# Side-chain swaps in a nanobody against an N-acetyltransferase domain

The target was an N-acetyltransferase domain-containing protein from the Terrabacteria group. Its modelled binding site comprised several strands and neighbouring loops, with a mixture of charged, polar and hydrophobic side chains.

Target sequence: MVGGVVVQIDLETKRNSLDLLFVDGNHKGKDLGLTIWQAIEQAYPDTEVWETHTPYFEVRNIHFYVNKCGFQIVEFFNPAHPMEHVPNFPDAELFFRFEKRMK

Starting nanobody sequence: EVQLVESGGGLVQTGGSLRLSCTASGSIVRFMKMGWYRQVPGTQYELVAGIGLYGKISYEDSVKGRFTISRDNAKNTLYLQMNSLKPEDTGMYYCAGYNIHLRKTSWGQGTQVTVSS

The two are predicted to dock like this:
């Protein structure tokens, strides 16, 4: 197994989500993540917006999404801007939400 | 649509243990911010234990050291192991989960936990 990807496809809104992208440890450093992502983009050409998210400390993921895949950071969840609809959860998780507009 | 189904509640004596389960469909628990909530008679809903999108775990002070939250991604199930149960732990326990893509919180139907003397 070289790597894998999990996506959520919303045919009504065409706002799709990249939930997981990973590369087998034996194939890291070969830029296979970008190759996999480009294949996903081509597989779902009707997509209007792709979104994804990662924790603030995942610097390699942030670099990959922004600098290699062309995503933009559009939202930062934090105590002053928490993820809503999770009532009384005591700690806000710090993570970025990314979008890539295709159309 | 996300569905959450709780099980594992019941009647147990003080000092006993129960394990609550919450099985999800329509979403993968690995990608959800999830928690266990309870409504003790005469009180508001309170978060008992929660697990974040990337695994950060939180507990209400009164259950620390007695309860353990966990996920089993292979079974798509969230658990709450409840040890050293006290009568004040009696209540309806709900599983709740938030899917960041859908920006919606889903709630289970609840499972009753009753702790007798």

All structures and binding outcomes here were predicted, with no affinity measurements behind them. Residues are numbered sequentially along each chain, not by an antibody scheme, and the binder's three recognition loops are called CDR1 to CDR3. Every swap was made in the binder, on the best design so far, and only improvements were carried forward.

## Round 1: Gly50 to Trp and Leu53 to Arg

Two CDR2 swaps added bulk and charge to the starting design, which had no reliable pose from which to read contacts. With Gly50 to Trp and Leu53 to Arg, predicted binding got worse. The variant also lacked a dependable pose, leaving the cause unknown.

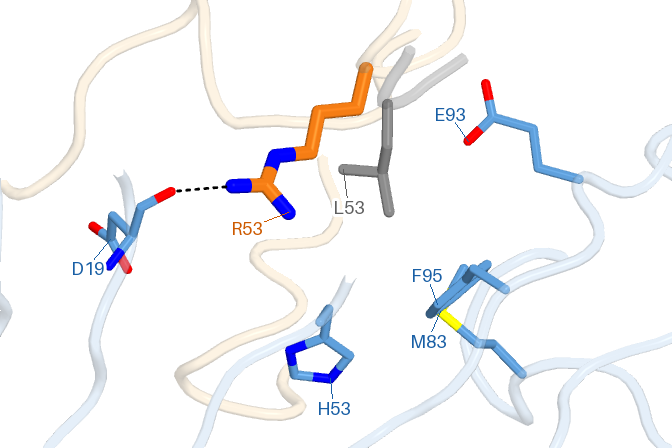
Leu53 to Arg, with the old side chain gray, the new one orange, and target residues including Asp19, His53 and Glu93 blue. These views use one predicted model apiece and draw its polar contacts as dashes; the discussion ignores those that don't recur across predictions.

## Round 2: Ile100 to Thr and Thr105 to Val

In CDR3, Ile100 to Thr added a hydroxyl and Thr105 to Val removed one, both at positions with unknown contacts. If tested, the pair would be expected to come out about level with the starting design. Its placement remained uncertain, and neither swap was kept.

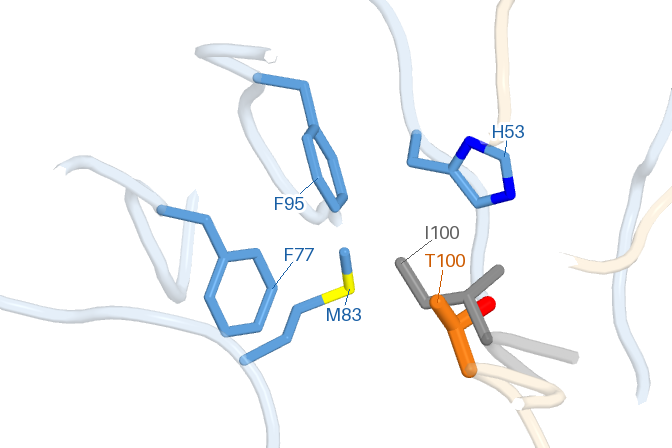
Ile100 to Thr beside target His53, Phe77, Met83 and Phe95.

## Round 3: His101 to Arg and Arg103 to Gly

His101 to Arg and Arg103 to Gly shifted a positive charge along CDR3, whose partners were still undefined. The prediction placed this variant below the starting design. No trustworthy pose was available to explain why.

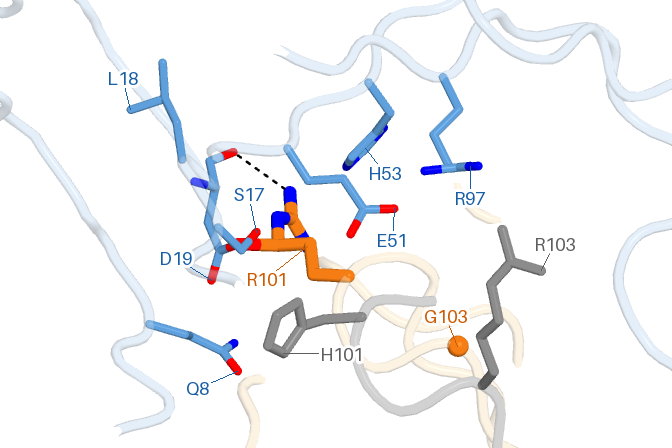
His101 to Arg and Arg103 to Gly near target Gln8, Glu51 and Arg97.

## Round 4: Thr105 to His

Thr105 to His put a ring in place of a small side chain with no established contacts. It left the binder's predicted hold looser than that of the starting design. The geometry was again too uncertain to interpret.

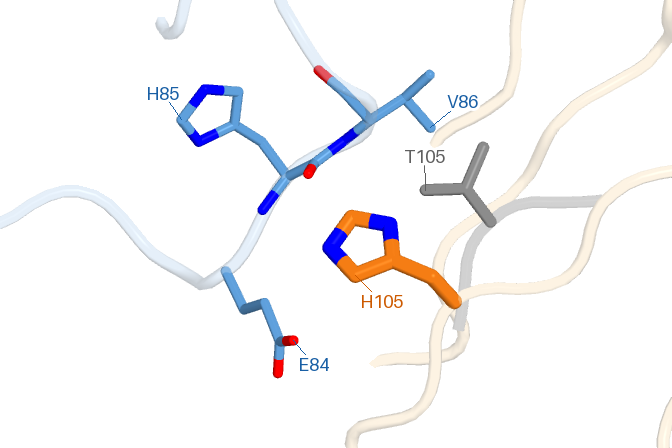
Thr105 to His beside target Glu84, His85 and Val86.

## Round 5: Met34 to Trp

Met34 in CDR1, also without known partners, became the larger Trp. Predicted binding rose, and this became the best design so far. A credible pose emerged, but Trp34 only grazed target Phe89, so direct contact did not explain the gain.

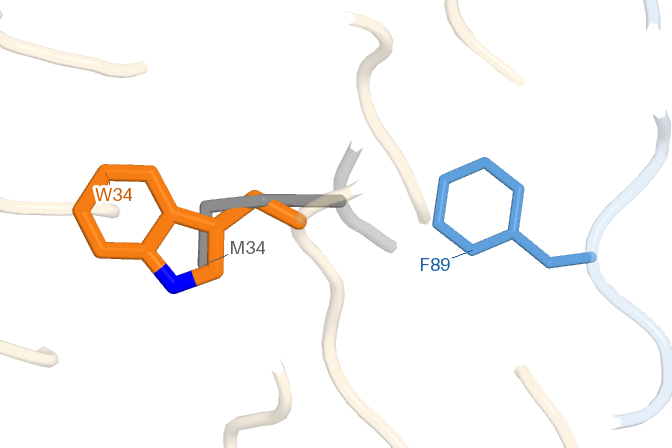
Met34 to Trp near target Phe89.

## Round 6: Arg30 to Lys

Arg30 in CDR1, which hydrogen-bonded to the backbone of target Asp19, became Lys. The computed effect was strongly unfavorable compared with the Trp34 design, and the pose became uncertain. Since the charge was conserved, arginine's reach or its several hydrogen-bond donors probably mattered.

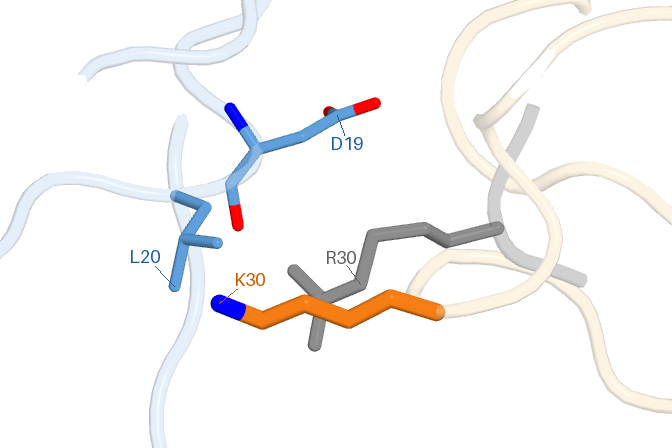
Arg30 to Lys, laid onto the earlier design's pose, near target Asp19 and Leu20.

## Round 7: Gly50 to Ala and Lys56 to Arg

In CDR2, Gly50, which skimmed target Phe89, became Ala. Lys56, which lay against target Ala92 and Glu93 and bonded to the latter through its own backbone, became Arg. Predicted binding stayed about where it was, so neither swap was kept.

Ala50 packed against target Phe89, and Arg56 against target Asp91 and Glu93. Binder Arg103 gained a salt bridge to target Glu84, but three hydrogen bonds disappeared elsewhere, suggesting that gains and losses cancelled.

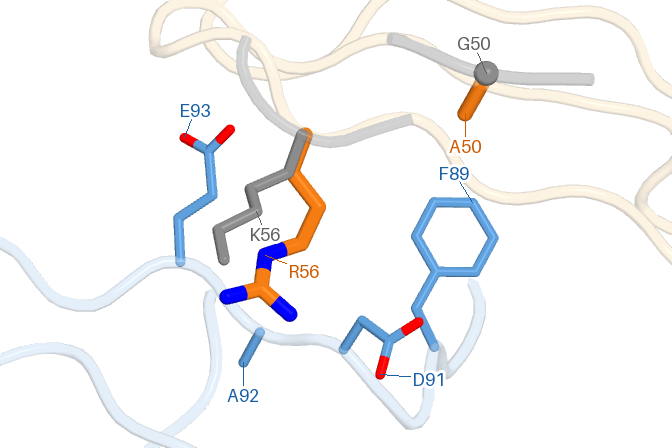
Gly50 to Ala and Lys56 to Arg with target Phe89, Asp91, Ala92 and Glu93.

## Round 8: Lys33 to Gln and Tyr98 to Arg

Lys33 in CDR1 became Gln, and Tyr98 in CDR3 became Arg. The lysine had touched target Met83 and Phe89, bonded to the latter's backbone and formed a salt bridge with target Asp91. The tyrosine had covered target Met83, Glu84 and Val86, bonding to the Glu84 backbone.

The pair was expected to finish far behind the best design so far. No reliable pose remained. Losing the salt bridge or putting charge on a largely hydrophobic patch could each have been responsible.

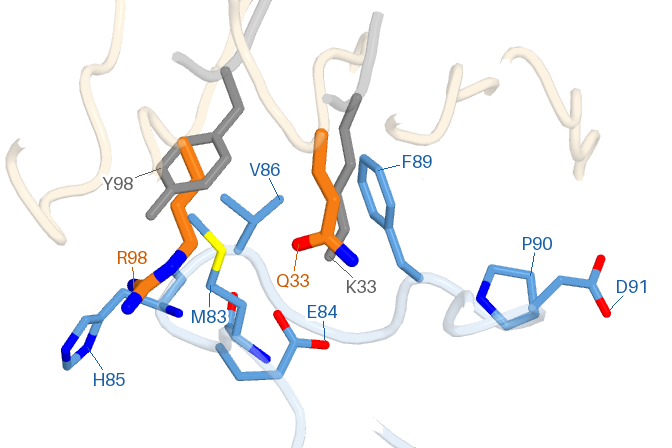
Lys33 to Gln and Tyr98 to Arg near target Met83, Val86, Phe89 and Asp91.

## Round 9: His101 to Thr

His101 in CDR3, which rested on target Gln8 and Ser17 and hydrogen-bonded to target Glu51, became Thr. The calculation placed this far below the best design so far. The pose was unresolved, but threonine was plausibly too short to span those partners.

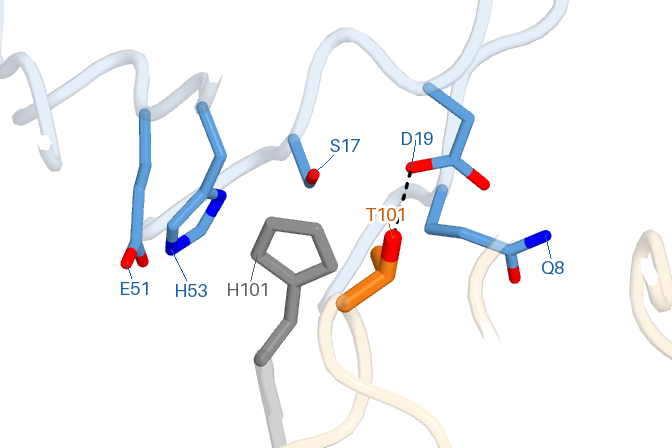
His101 to Thr with target Gln8, Ser17 and Glu51.

## Round 10: Ile100 to Val

Ile100, nestled among target His53, Phe77, Met83 and Phe95, became Val. This left the modelled hold looser than in the best design so far, with no dependable pose. Removing one carbon may have underfilled this mostly hydrophobic patch.

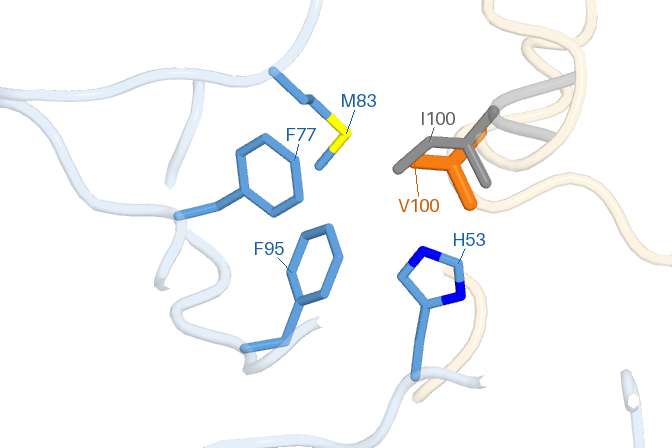
Ile100 to Val among target His53, Phe77, Met83 and Phe95.

## Round 11: Ile51 to Arg and Leu102 to Ile

Ile51 in CDR2 became Arg, and Leu102 in CDR3 became Ile. They had only brushed target Phe89 and Asp10, respectively. Predicted binding dropped sharply, and the binder could no longer be placed with confidence. Such light contacts did not explain the loss, though altered loop shapes might have.

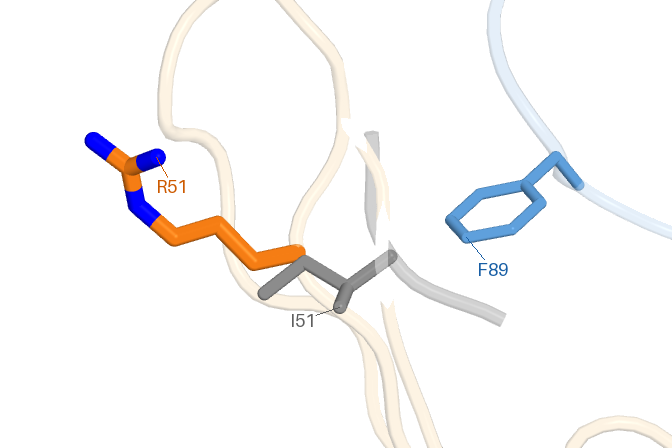
Ile51 to Arg near target Phe89.

## Round 12: Val29 to Tyr and Tyr54 to Met

Val29 in CDR1, just reaching target Gln8, became Tyr. Tyr54 in CDR2, which lay across target Thr54, Pro55, Glu93 and Phe95 and bonded through its backbone to Glu93, became Met. The predicted effect was unfavorable, and the Trp34 design remained the best so far. Without a clear pose, lost aromatic packing at position 54 and crowding at position 29 were both possible causes.

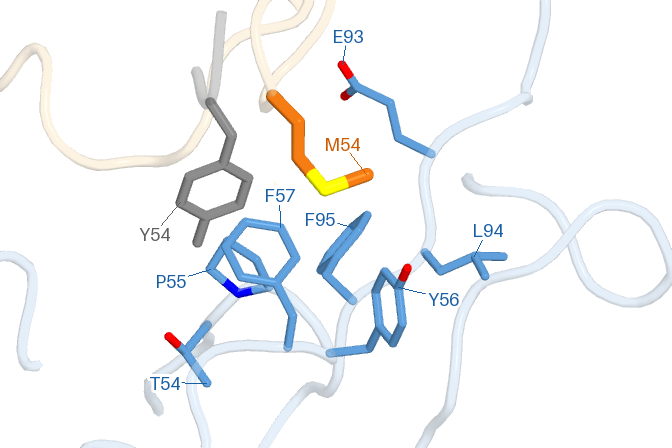
Tyr54 to Met with target Thr54, Pro55, Glu93 and Phe95.

## Round 13: Leu53 to Lys and Asn99 to Glu

Leu53 in CDR2, scarcely touching target Glu93, became Lys. Asn99 in CDR3, hydrogen-bonded to target Gln8, became Glu. Predicted binding got much better, and both swaps joined Trp34 in the best design so far.

Lys53 bonded to the backbone of target Asp19, a contact binder Arg30 gave up, while Glu99 only grazed target Gln8. Binder Val29 and Arg30 settled against target Val6 and Gln8, and binder Lys33 gained a salt bridge to target Glu93, although it lost its bond to target Phe89. Lysine plausibly suited these acidic surroundings, but neither swap could be credited alone.

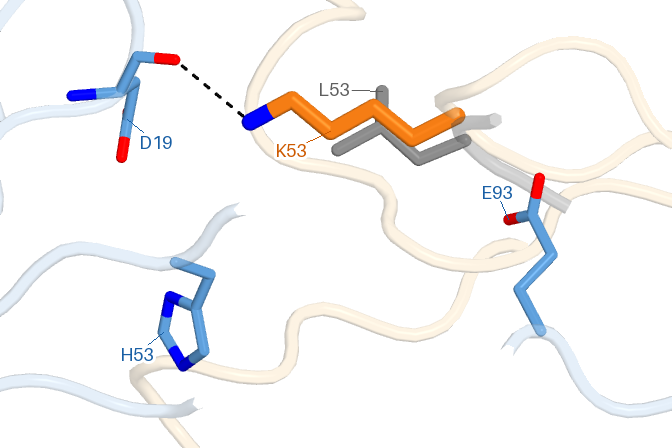
Leu53 to Lys near target Asp19, His53 and Glu93.

## Round 14: Arg30 to Asp

Arg30, now resting on target Gln8, became Asp. If tested, this charge reversal would be expected to fall behind the best design so far. Asp30 sat against target Asp19, where like charges probably repelled, and binder His101 lost contacts with target Arg15 and Asn16.

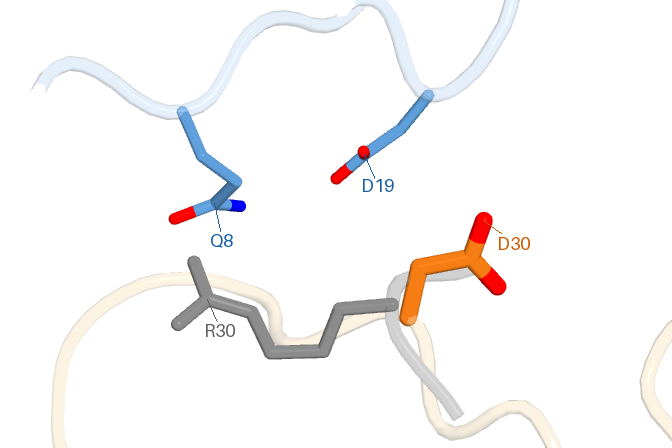
Arg30 to Asp beside target Gln8 and Asp19.

## Round 15: Thr105 to Met

Thr105, which bonded to the backbone of target His85 and touched target Pro87, became Met. The prediction placed it roughly level with the best design so far, and it was not kept. Met105 retained the proline contact without the hydrogen bond, suggesting that this bond contributed little.

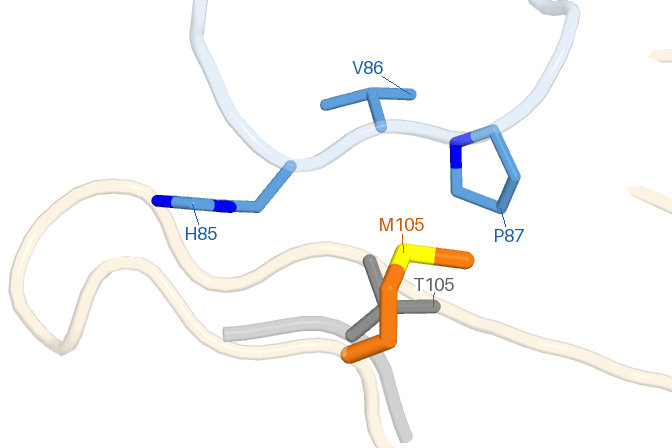
Thr105 to Met beside target His85, Val86 and Pro87.

## Round 16: Lys53 to Leu and Tyr54 to Phe

Lys53 returned to Leu, and Tyr54 became Phe. They had hydrogen-bonded to the backbones of target Asp19 and His53, respectively. The swaps left the predicted hold far looser than in the best design so far.

Leu53 found no steady partner, while Phe54 lay against target Thr54, Pro55, Glu93 and Phe95. Because ring packing survived, the two missing hydrogen bonds were a likely cause, though their shares could not be separated.

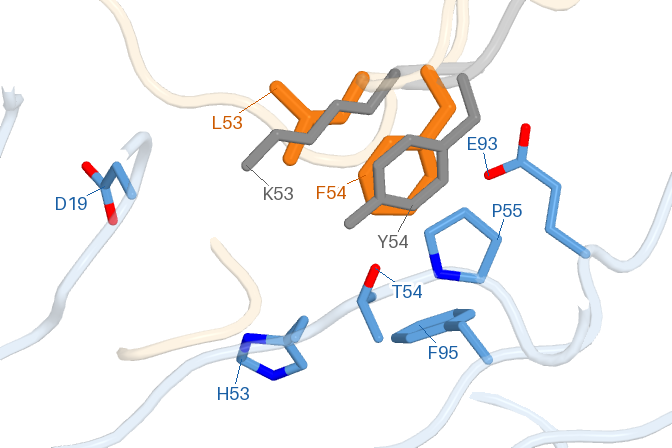
Lys53 to Leu and Tyr54 to Phe with target Asp19, His53, Pro55 and Glu93.

## Round 17: Ile100 to Val

Ile100 to Val was repeated with Lys53 and Glu99 present. The isoleucine still contacted target His53, Phe77, Met83 and Phe95. Predicted binding dropped. Val100 kept the other partners but no longer reached target Phe95, supporting the idea that this patch favored the longer side chain.

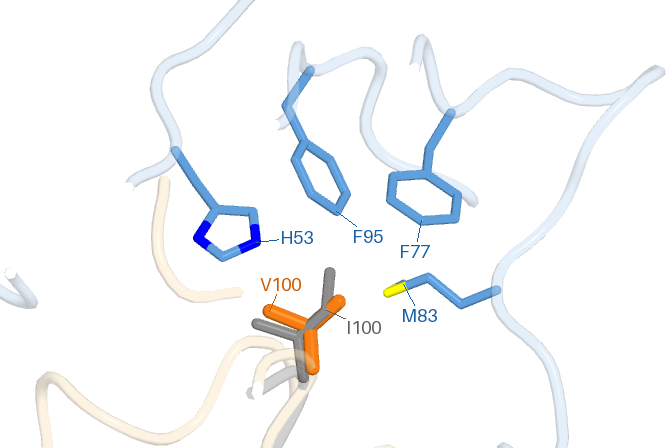
Ile100 to Val with target His53, Phe77, Met83 and Phe95.

## Round 18: Trp34 to Met and Tyr98 to Phe

Trp34, by now without steady target contact, returned to Met. Tyr98, which lay along target Met83 through Val86 and bonded to the Glu84 backbone, became Phe. The computed effect was favorable, and both swaps were carried forward.

Met34 just reached target Phe89, Phe98 packed against target Val86 and Pro87, and binder Arg30 gained a hydrogen bond to target Gln8. Losing the hydroxyl may have let the ring settle on a nonpolar part of the loop, though neither swap was isolated. Trp34 appeared dispensable in this background.

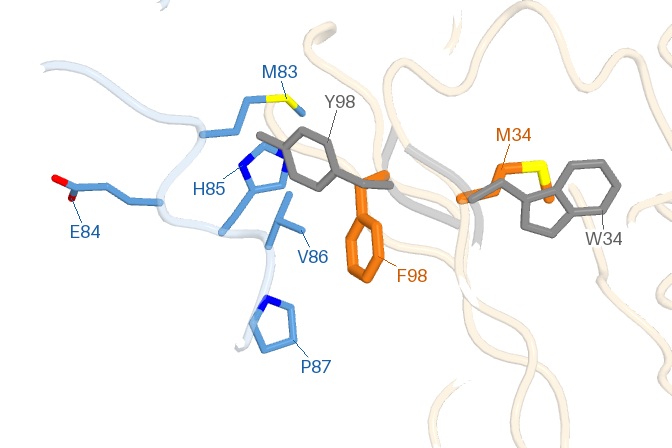
Trp34 to Met and Tyr98 to Phe with target Met83 through Pro87.

## Round 19: Gly52 to Asp and Leu102 to Arg

Gly52 in CDR2, barely reaching target Glu93, became Asp. Leu102, in light contact with target Asp10, Thr13, Arg15 and Glu51, became Arg. Predicted binding got much worse.

Asp52 put negative charge beside target Glu93, which lost contacts with binder Tyr54 and Lys56, while Arg102 only skimmed target Gln8. Repulsion probably disturbed CDR2, although the arginine may have contributed.

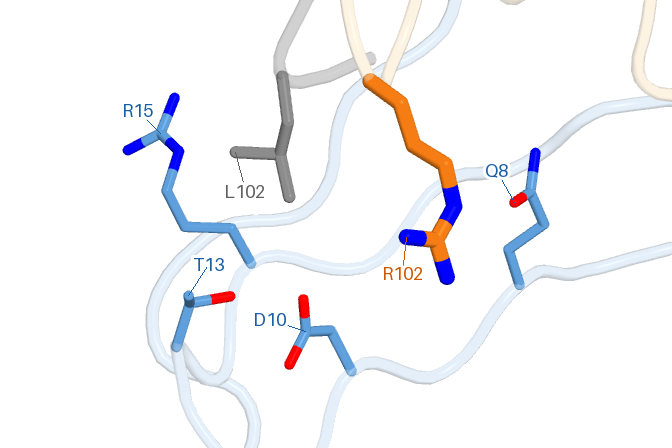
Leu102 to Arg near target Gln8, Asp10, Thr13 and Arg15.

## The resulting design

The best design overall came from round 18. It differed from the start by Leu53 to Lys, Tyr98 to Phe and Asn99 to Glu, had a confidently modelled interface, and was predicted to bind far better.

Final sequence: EVQLVESGGGLVQTGGSLRLSCTASGSIVRFMKMGWYRQVPGTQYELVAGIGKYGKISYEDSVKGRFTISRDNAKNTLYLQMNSLKPEDTGMYYCAGFEIHLRKTSWGQGTQVTVSS

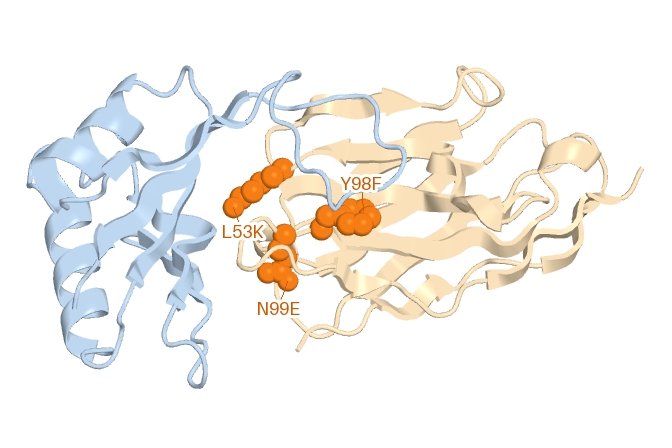
The whole final complex, with the target pale blue, the binder pale orange and side chains that differ from the start as orange spheres.

## What this target wants from a binder

The predictions favored hydrophobic packing bordered by hydrogen bonds. Binder Met32 and Ile100 covered the patch around target Met83 and Phe95, with Ile preferred over Val. Binder Lys33 and Phe98, helped by framework Tyr37, Leu47 and Trp107, held the target loop from Val86 to Phe89.

Around this packing, the favored side chains were long or ring-bearing hydrogen bonders: binder Arg30 and Glu99 at target Gln8, His101 at target Glu51, and Lys53 and Tyr54 at the backbones of target Asp19 and His53. Binder position 105 accepted Met, although His had fared worse in the starting design.

The predictions argued against shortening binder Arg30, Ile100 or His101, removing the polar groups at positions 53 and 54 together, and placing acidic side chains beside target Asp19 or, less certainly, Glu93.